Interviewer: The target is a nucleotidyltransferase from Cyanobacteriota: MKIDELLHEKREKILQIAQKHGAYNVRIFDLGVQDKPQLDEEVDFLVNLEPERSLLDQGGLLMELRDLLGCEVYVFTEAGLQEDYRDRVLKEAIPV

The starting nanobody, numbered sequentially along its chain, is: QVQLVESGGGLVQAGGSLRLSCTASGYTDSLEIYAWYRQAPGKERELVAAINSDGSPKYADSVKGRFTISRDNTKNTVSLQMDSLKPEDTAVYYCNAFNLYGRPSDNKVFWGQGTQVTVSS

Predicted complex (target, then binder):
Amino acid sequence: MKIDELLHEKREKILQIAQKHGAYNVRIFDLGVQDKPQLDEEVDFLVNLEPERSLLDQGGLLMELRDLLGCEVYVFTEAGLQEDYRDRVLKEAIPV
Amino acid sequence: QVQLVESGGGLVQAGGSLRLSCTASGYTDSLEIYAWYRQAPGKERELVAAINSDGSPKYADSVKGRFTISRDNTKNTVSLQMDSLKPEDTAVYYCNAFNLYGRPSDNKVFWGQGTQVTVSS
């Protein structure tokens, strides 16, 4: 199953898990430097966190999304993006 | 690479205490979060406690007031003090660490091999 199809199929659950951890504005992005093995994919999520949420919520979200999707998952906040690519990622990220 | 090594598991009577320790080695400079997870047979893995780089902890409700997580950034060590142990705490306990900053390809999650904790009644 292609990763785009998996994300579409699991969209409601992804959003439910995000809400559980206080994450919203759930987006995906691609820096264009990925090397995709035949059977392995990675998914890079960009989210905002509610006030009073911490790195602990972000890490928990990452772990639950990995369990759900069965692939490598990374979760970023806007402040957590390195300056070198922050503007490009913010412009190019698309809603789940 | 980061390698996580757990120690301190064992057999203990209900009401007793254990202290788990996990030491990280390798490229540890950017590890932001250490956590302890546990998994009992036939159950899903669950978060027990986590601690970020500023020392702020978070606990599962089932262990609040009984368990204490701490970290020593100079030794790259995280510990879990487990007091007032109950048979329900019996599980394999896994050390977990990761960073959330940097390039997407640098955002890595690491696991130890686990240490058995058995609490007898």

Designer: All structures and binding outcomes here are computed, not measured.

Interviewer: What does I33T+L100G do to the nanobody?

Designer: Computed binding goes down. In the starting design, I33 in CDR1 rests against target L55 and L56, and L100 in CDR3 against target L55 and Q58. The variant has no reliable placement, perhaps because both replacements remove hydrophobic surface, though their effects cannot be separated.

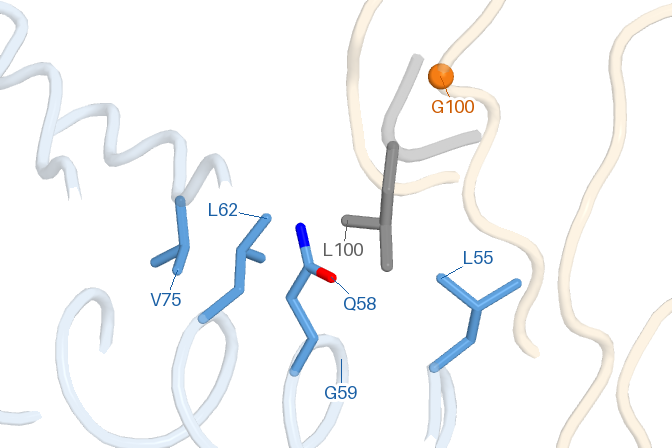
L100G overlaid on the earlier pose near target L55, Q58 and G59, with the old side chain gray, the new orange and target residues blue. The close-ups each come from a single predicted structure, whose polar contacts are dashed; the text follows the consensus of the predictions, so the two can differ.

Interviewer: And A50H+F98R+V109R?

Designer: That variant is expected to be a weaker binder. Originally, binder A50 grazes target L56, F98 lies on target G59, and V109 meets target M63 and R66. No dependable pose emerges afterward. Bulky polar groups may suit this largely nonpolar patch poorly, and target R66 could repel an arginine.

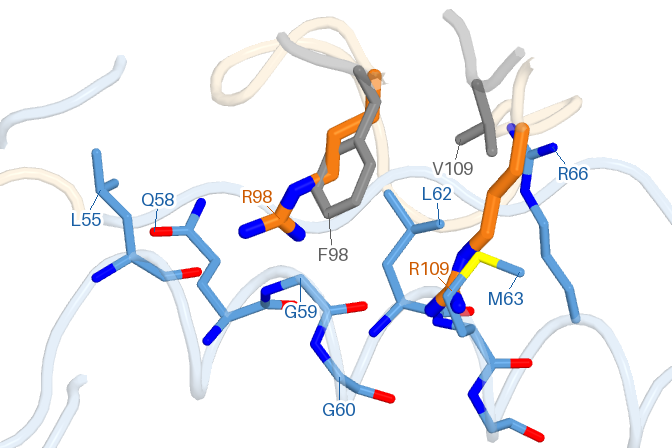
V109R and F98R overlaid on the earlier pose, near target G59, M63 and R66.

Interviewer: How does G102P+N107F fare?

Designer: Computed binding falls, so the start remains the working design. Its G102 and N107 make backbone hydrogen bonds with target Y85 and Y74, respectively. The variant cannot be placed with confidence. Proline might constrain CDR3 awkwardly, or phenylalanine might be too bulky.

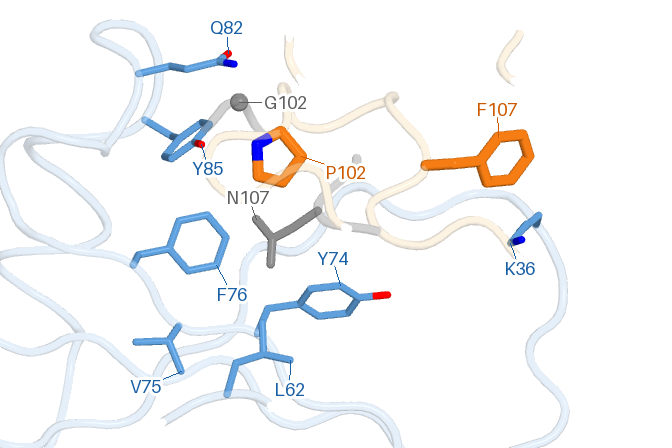
G102P and N107F, with target Y74, F76 and Y85.

Interviewer: What about G102N+R103V?

Designer: Computed binding stays about level, and the variant is set aside. Binder N102 gives up the hydrogen bond to target Y85 and only brushes target F76. V103 keeps arginine's contact with target Y85 and adds Q82, while contacts with target G80 and D44 disappear elsewhere. Gains and losses may cancel.

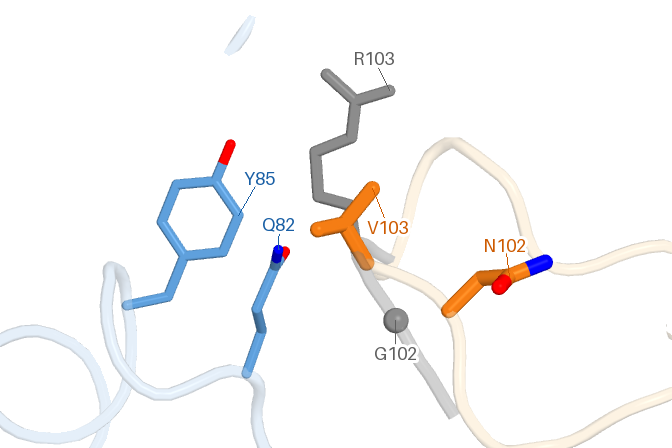
R103V and G102N beside target Q82 and Y85.

Interviewer: What happens with N52S+G102N+N107Q?

Designer: Computed binding goes up, making this the working design. Binder S52 still touches target L56. The hydrogen bonds to target Y85 and Y74 go, but Q107 lies against both Y74 and F76 of the target, and binder R103 picks up target Q82. Glutamine's longer reach may help, although no replacement is isolated.

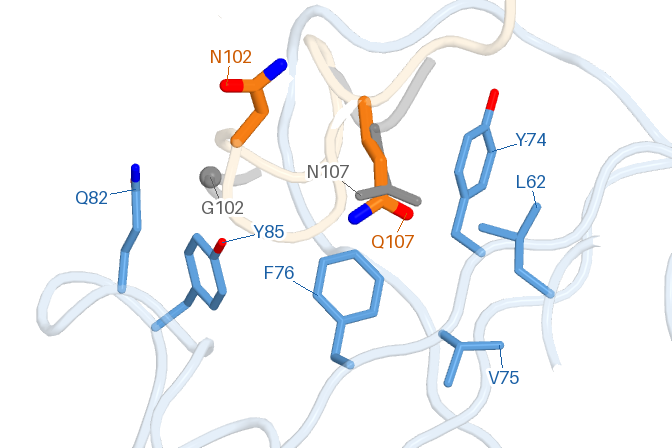
N107Q and G102N, with target Y74, F76, Q82 and Y85.

Interviewer: What does A50V do alone?

Designer: It is expected to be a much weaker binder. Alanine at this CDR2 position only skims target L56, and with valine no trustworthy pose is found. The likely reading is that a branched side chain has too little room there.

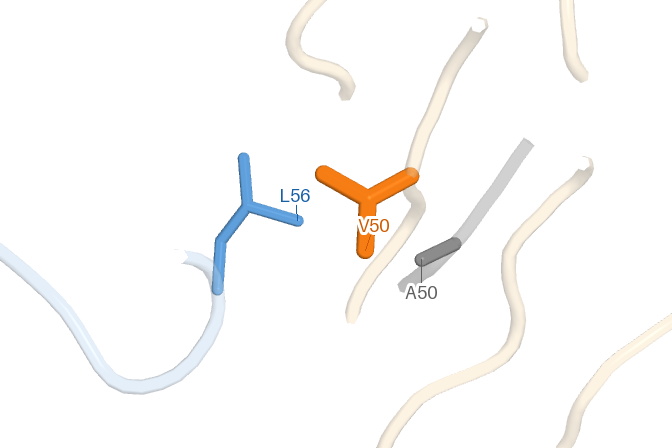
A50V beside target L56.

Interviewer: And L100Y+R103T?

Designer: Computed binding drops sharply. In the working design, L100 nestles against target L55, Q58 and G59, while R103 touches target Q82. The variant's position is uncertain. Tyrosine may be too large to sit against that helix, but threonine could share the blame.

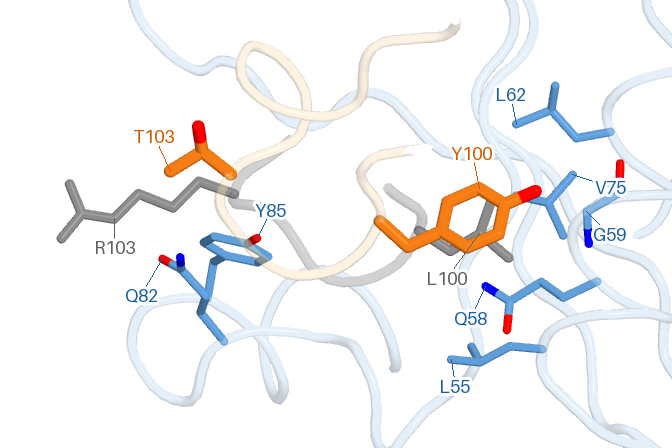
L100Y and R103T, with target L55, Q58, G59 and Q82.

Interviewer: What comes of Y101N?

Designer: Computed binding hardly moves, and the working design stands. The binder's tyrosine only grazes target L55, and asparagine makes no lasting contact, so the ring seems to contribute little.

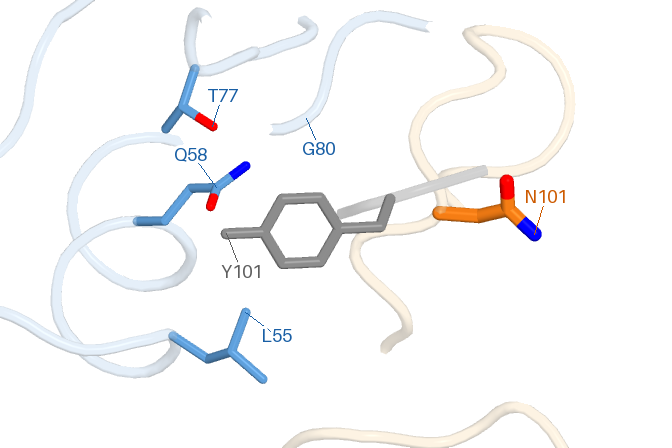
Y101N near target L55, Q58, T77 and G80.

Interviewer: How about S56D+S105G?

Designer: This is expected to be a stronger binder, and both replacements are carried forward. Binder position 56 brushes target L56 before and after, and position 105 has no stable contact either way. Binder P104, however, gains contact with target F29. Glycine may let the neighboring proline settle, but the contacts at the replaced positions do not explain the gain.

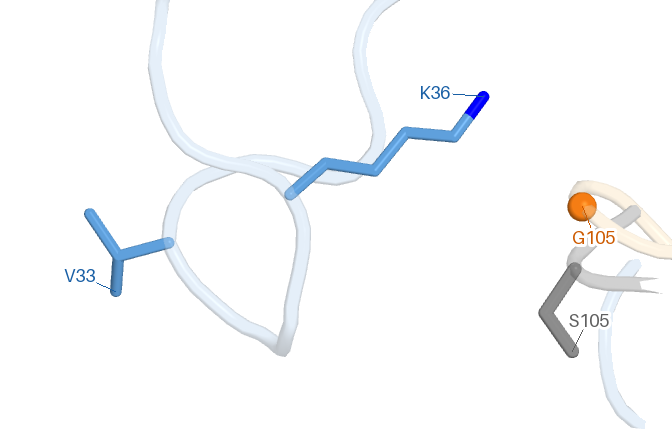
S105G with target V33 and K36.

Interviewer: What does A50I+S53A give?

Designer: Computed binding goes down steeply. Binder I50 now presses on target L56, position 53 loses a faint touch on target L55, and R103 gains a hydrogen bond to target Q82. Those contacts do not account for the drop. Taken with A50V, it suggests that extra bulk at binder position 50 is costly even when it adds contact.

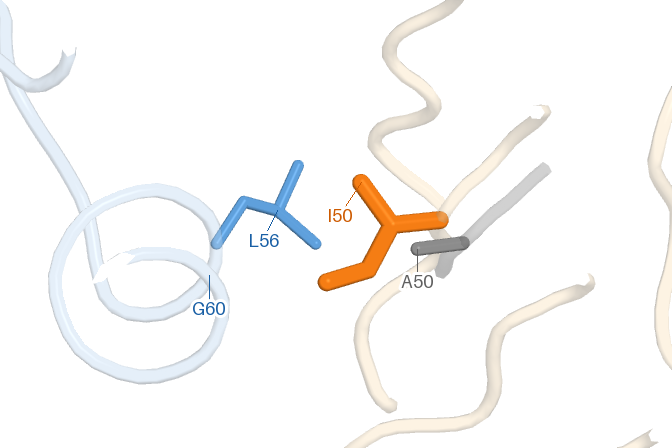
A50I near target L56 and G60.

Interviewer: And I51V+P104E?

Designer: Computed binding is essentially unchanged, and neither replacement is kept. Binder position 51 skims target L56 either way. P104 sits among target F29, L31, F76 and Y85, whereas glutamate holds no steady contact, and other binder residues lose contacts with target L55, G80 and Y85. The contacts leave it unexplained why this costs so little.

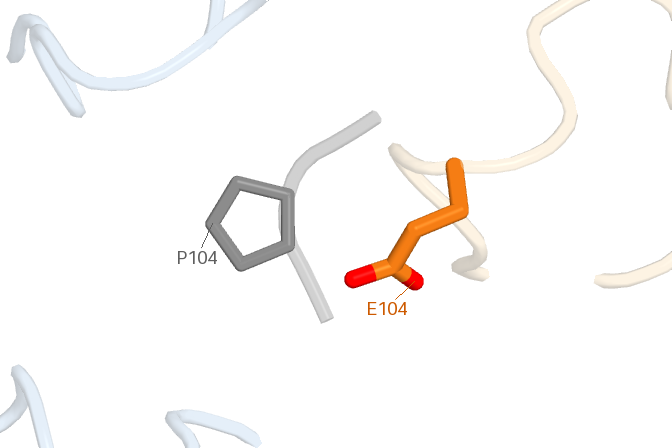
P104E with the old binder overlaid on the new pose, and no target residue close enough to draw.

Interviewer: What is the result of Y101S+R103I?

Designer: Computed binding rises, and this becomes the working design. Binder position 101 remains marginal. I103 keeps arginine's contacts with target Q82 and Y85 without its hydrogen bond to Y85, suggesting that nonpolar contact suffices there. Elsewhere, binder D54 meets target S54 and hydrogen bonds to the target L55 backbone, and binder N102 gains target Q82. Either replacement could be responsible.

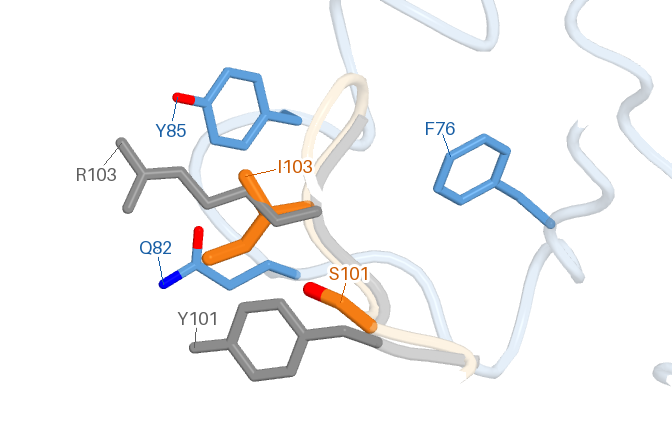
R103I and Y101S, with target F76, Q82 and Y85.

Interviewer: Where does I33V+K108R lead?

Designer: The variant is expected to be a stronger binder and is adopted. The smaller V33 keeps target L55 but lets go of target L56, while binder F98 gains target L62. Neither lysine nor arginine at binder position 108 holds a contact. Valine may let the surfaces fit more closely, though an indirect effect of arginine is possible.

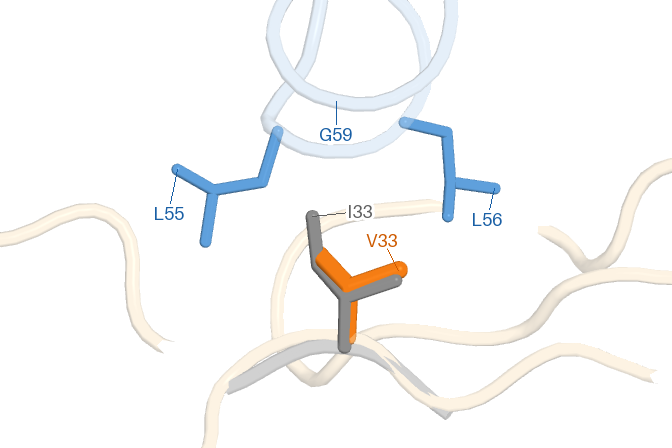
I33V beside target L55, L56 and G59.

Interviewer: What about P104R?

Designer: Computed binding falls a long way. Arginine keeps target L31 but leaves the target's F29, F76 and Y85 rings. Instead it touches target Y74, hydrogen bonds to Q38 and forms salt bridges with E42 and D44. Binder N102 also loses its hold on target L81 and Q82, including a bond between backbones. The new polar links apparently cannot repay those losses, perhaps because water competes for exposed charges.

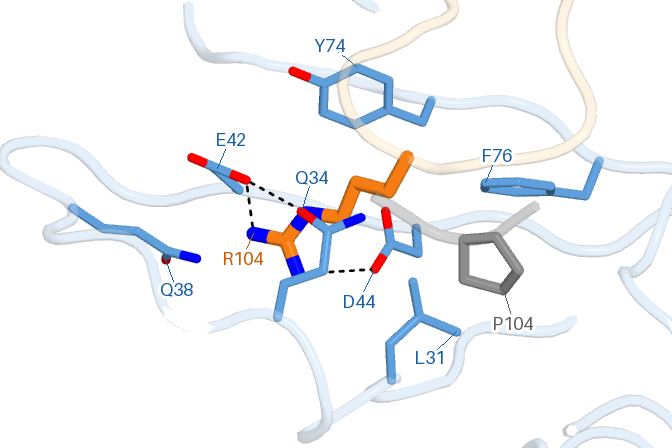
P104R with target L31, Q38, E42, D44 and Y74.

Interviewer: And P104G?

Designer: A much weaker binder is expected. Glycine gives up proline's hydrophobic cluster, only brushing target Q34, Q82 and Y85. Binder I103 and V109 gain contacts, but binder K58 loses target L56 and its salt bridge to target D57. Removing the rigid ring may shift the whole nanobody in this working design.

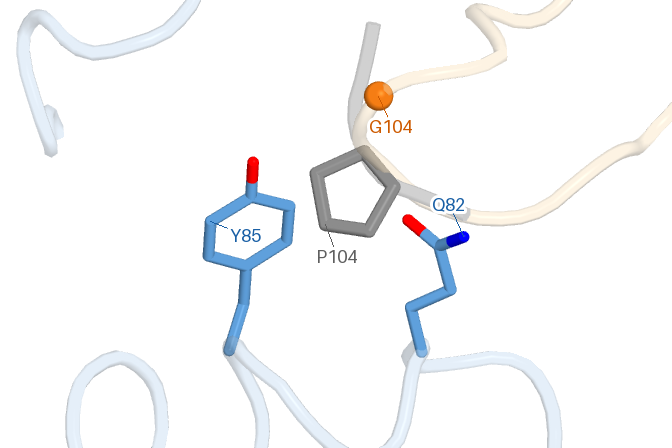
P104G with the old binder overlaid on the new pose, near target Q82 and Y85.

Interviewer: How does E32H+P104E+D106S turn out?

Designer: Computed binding goes down heavily. Binder position 32 still meets target L55, and 106 remains out of contact. E104 retains only target L31 and sits near the similarly charged target D44, while binder N102 trades target Q82 for F76 and T77. Repulsion may contribute, but P104E is tolerated alongside I51V earlier, so the pose, the surrounding sequence or the other replacements probably matter.

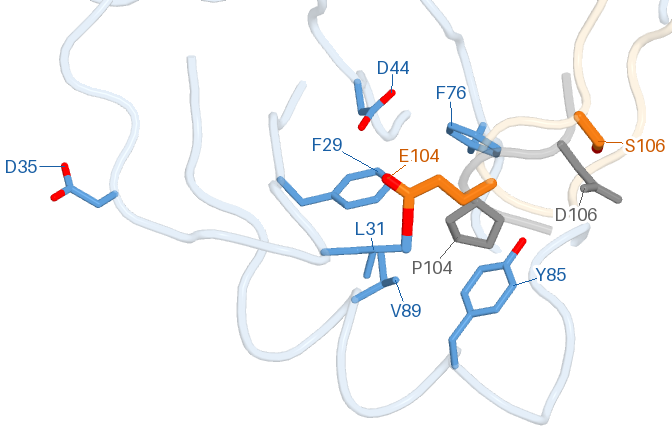
P104E and D106S, with target F29, L31, D44, F76 and Y85.

Interviewer: What does E32N do by itself?

Designer: Computed binding goes up, and N32 joins the working design. It rests on target L55 as glutamate does. Binder S52 gains that leucine too, while Y37, F98 and L100 lose contacts with target M63, L62 and G59, respectively. The contacts give no clear explanation, but a shorter, neutral side chain may be a better neighbor for leucine.

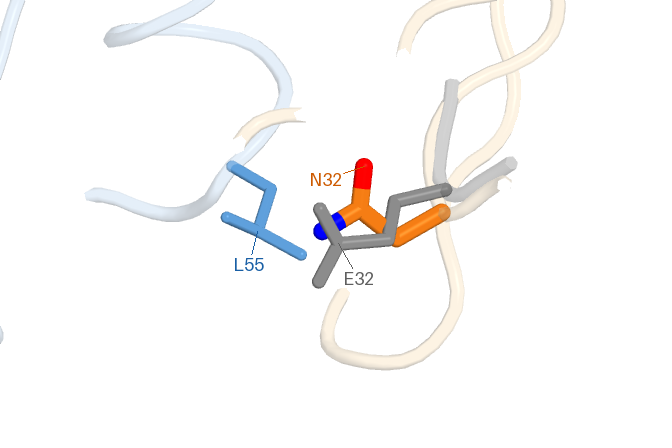
E32N beside target L55.

Interviewer: And P57L+F98Q?

Designer: It is expected to be a stronger binder, so both are kept. Binder position 57 still just grazes target L56, and Q98 touches target G59 and M63 more lightly than phenylalanine does. Meanwhile binder Y37 regains target M63, and binder D56 settles against target S54 and L56. Removing the aromatic ring or freeing the CDR2 backbone could let these neighbors approach.

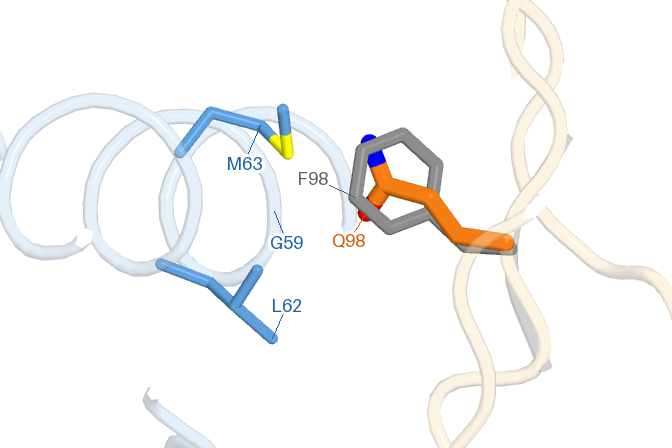
F98Q with target G59, L62 and M63.

Interviewer: What happens with K58E+N102T?

Designer: Computed binding holds roughly steady, and the working design is unchanged. Binder E58 loses the salt bridge to target D57 and most contact with target L56. T102 drops a hydrogen bond to the target G80 backbone, but still lies along target G80, L81 and Q82 and keeps the backbone pairing with Q82. The lost bonds seem dispensable, unless the replacements offset each other.

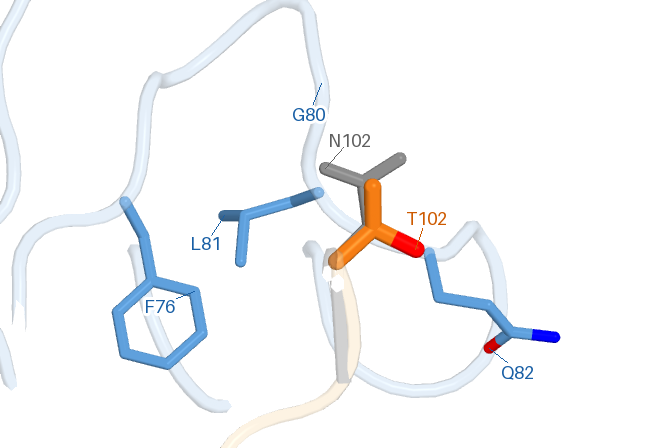
N102T with target F76, G80, L81 and Q82.

Interviewer: Which design comes out best overall?

Designer: The working design reached with P57L+F98Q, which is expected to be a far stronger binder than the start: QVQLVESGGGLVQAGGSLRLSCTASGYTDSLNVYAWYRQAPGKERELVAAISSDGDLKYADSVKGRFTISRDNTKNTVSLQMDSLKPEDTAVYYCNAQNLSNIPGDQRVFWGQGTQVTVSS

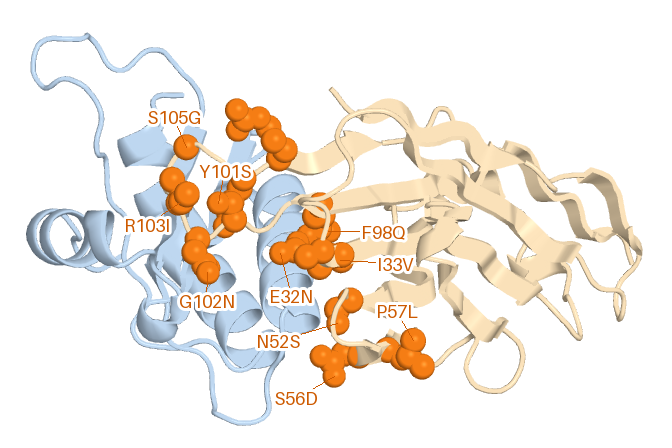
The final complex, with the target pale blue, the binder pale orange and side chains that differ from the start as orange spheres.

Interviewer: So what does this target want from a binder?

Designer: The predictions favor compact, mostly uncharged side chains around target L55 and L56, supplied by binder N32, V33, A50, S52 and L100, with D56 and K58 alongside. Further along that helix, binder Y37, V109 and W111 cover target M63, and binder R45 pairs with target D67.

In CDR3, they favor proline at 104 against target F29, L31, F76 and Y85, isoleucine at 103 against target Q82 and Y85, and glutamine at 107 across target Y74 and F76. A small polar residue at binder position 102 can pair its backbone with target Q82. Binder positions 98 and 101 need no aromatic ring.

The clearest things to avoid are enlarging binder A50 and replacing P104, which is costly in every variant but one, even when salt bridges are gained. On weaker evidence from combined replacements, the predictions also disfavor glycine or tyrosine at 100, arginines at 98 and 109, and proline at 102 together with phenylalanine at 107.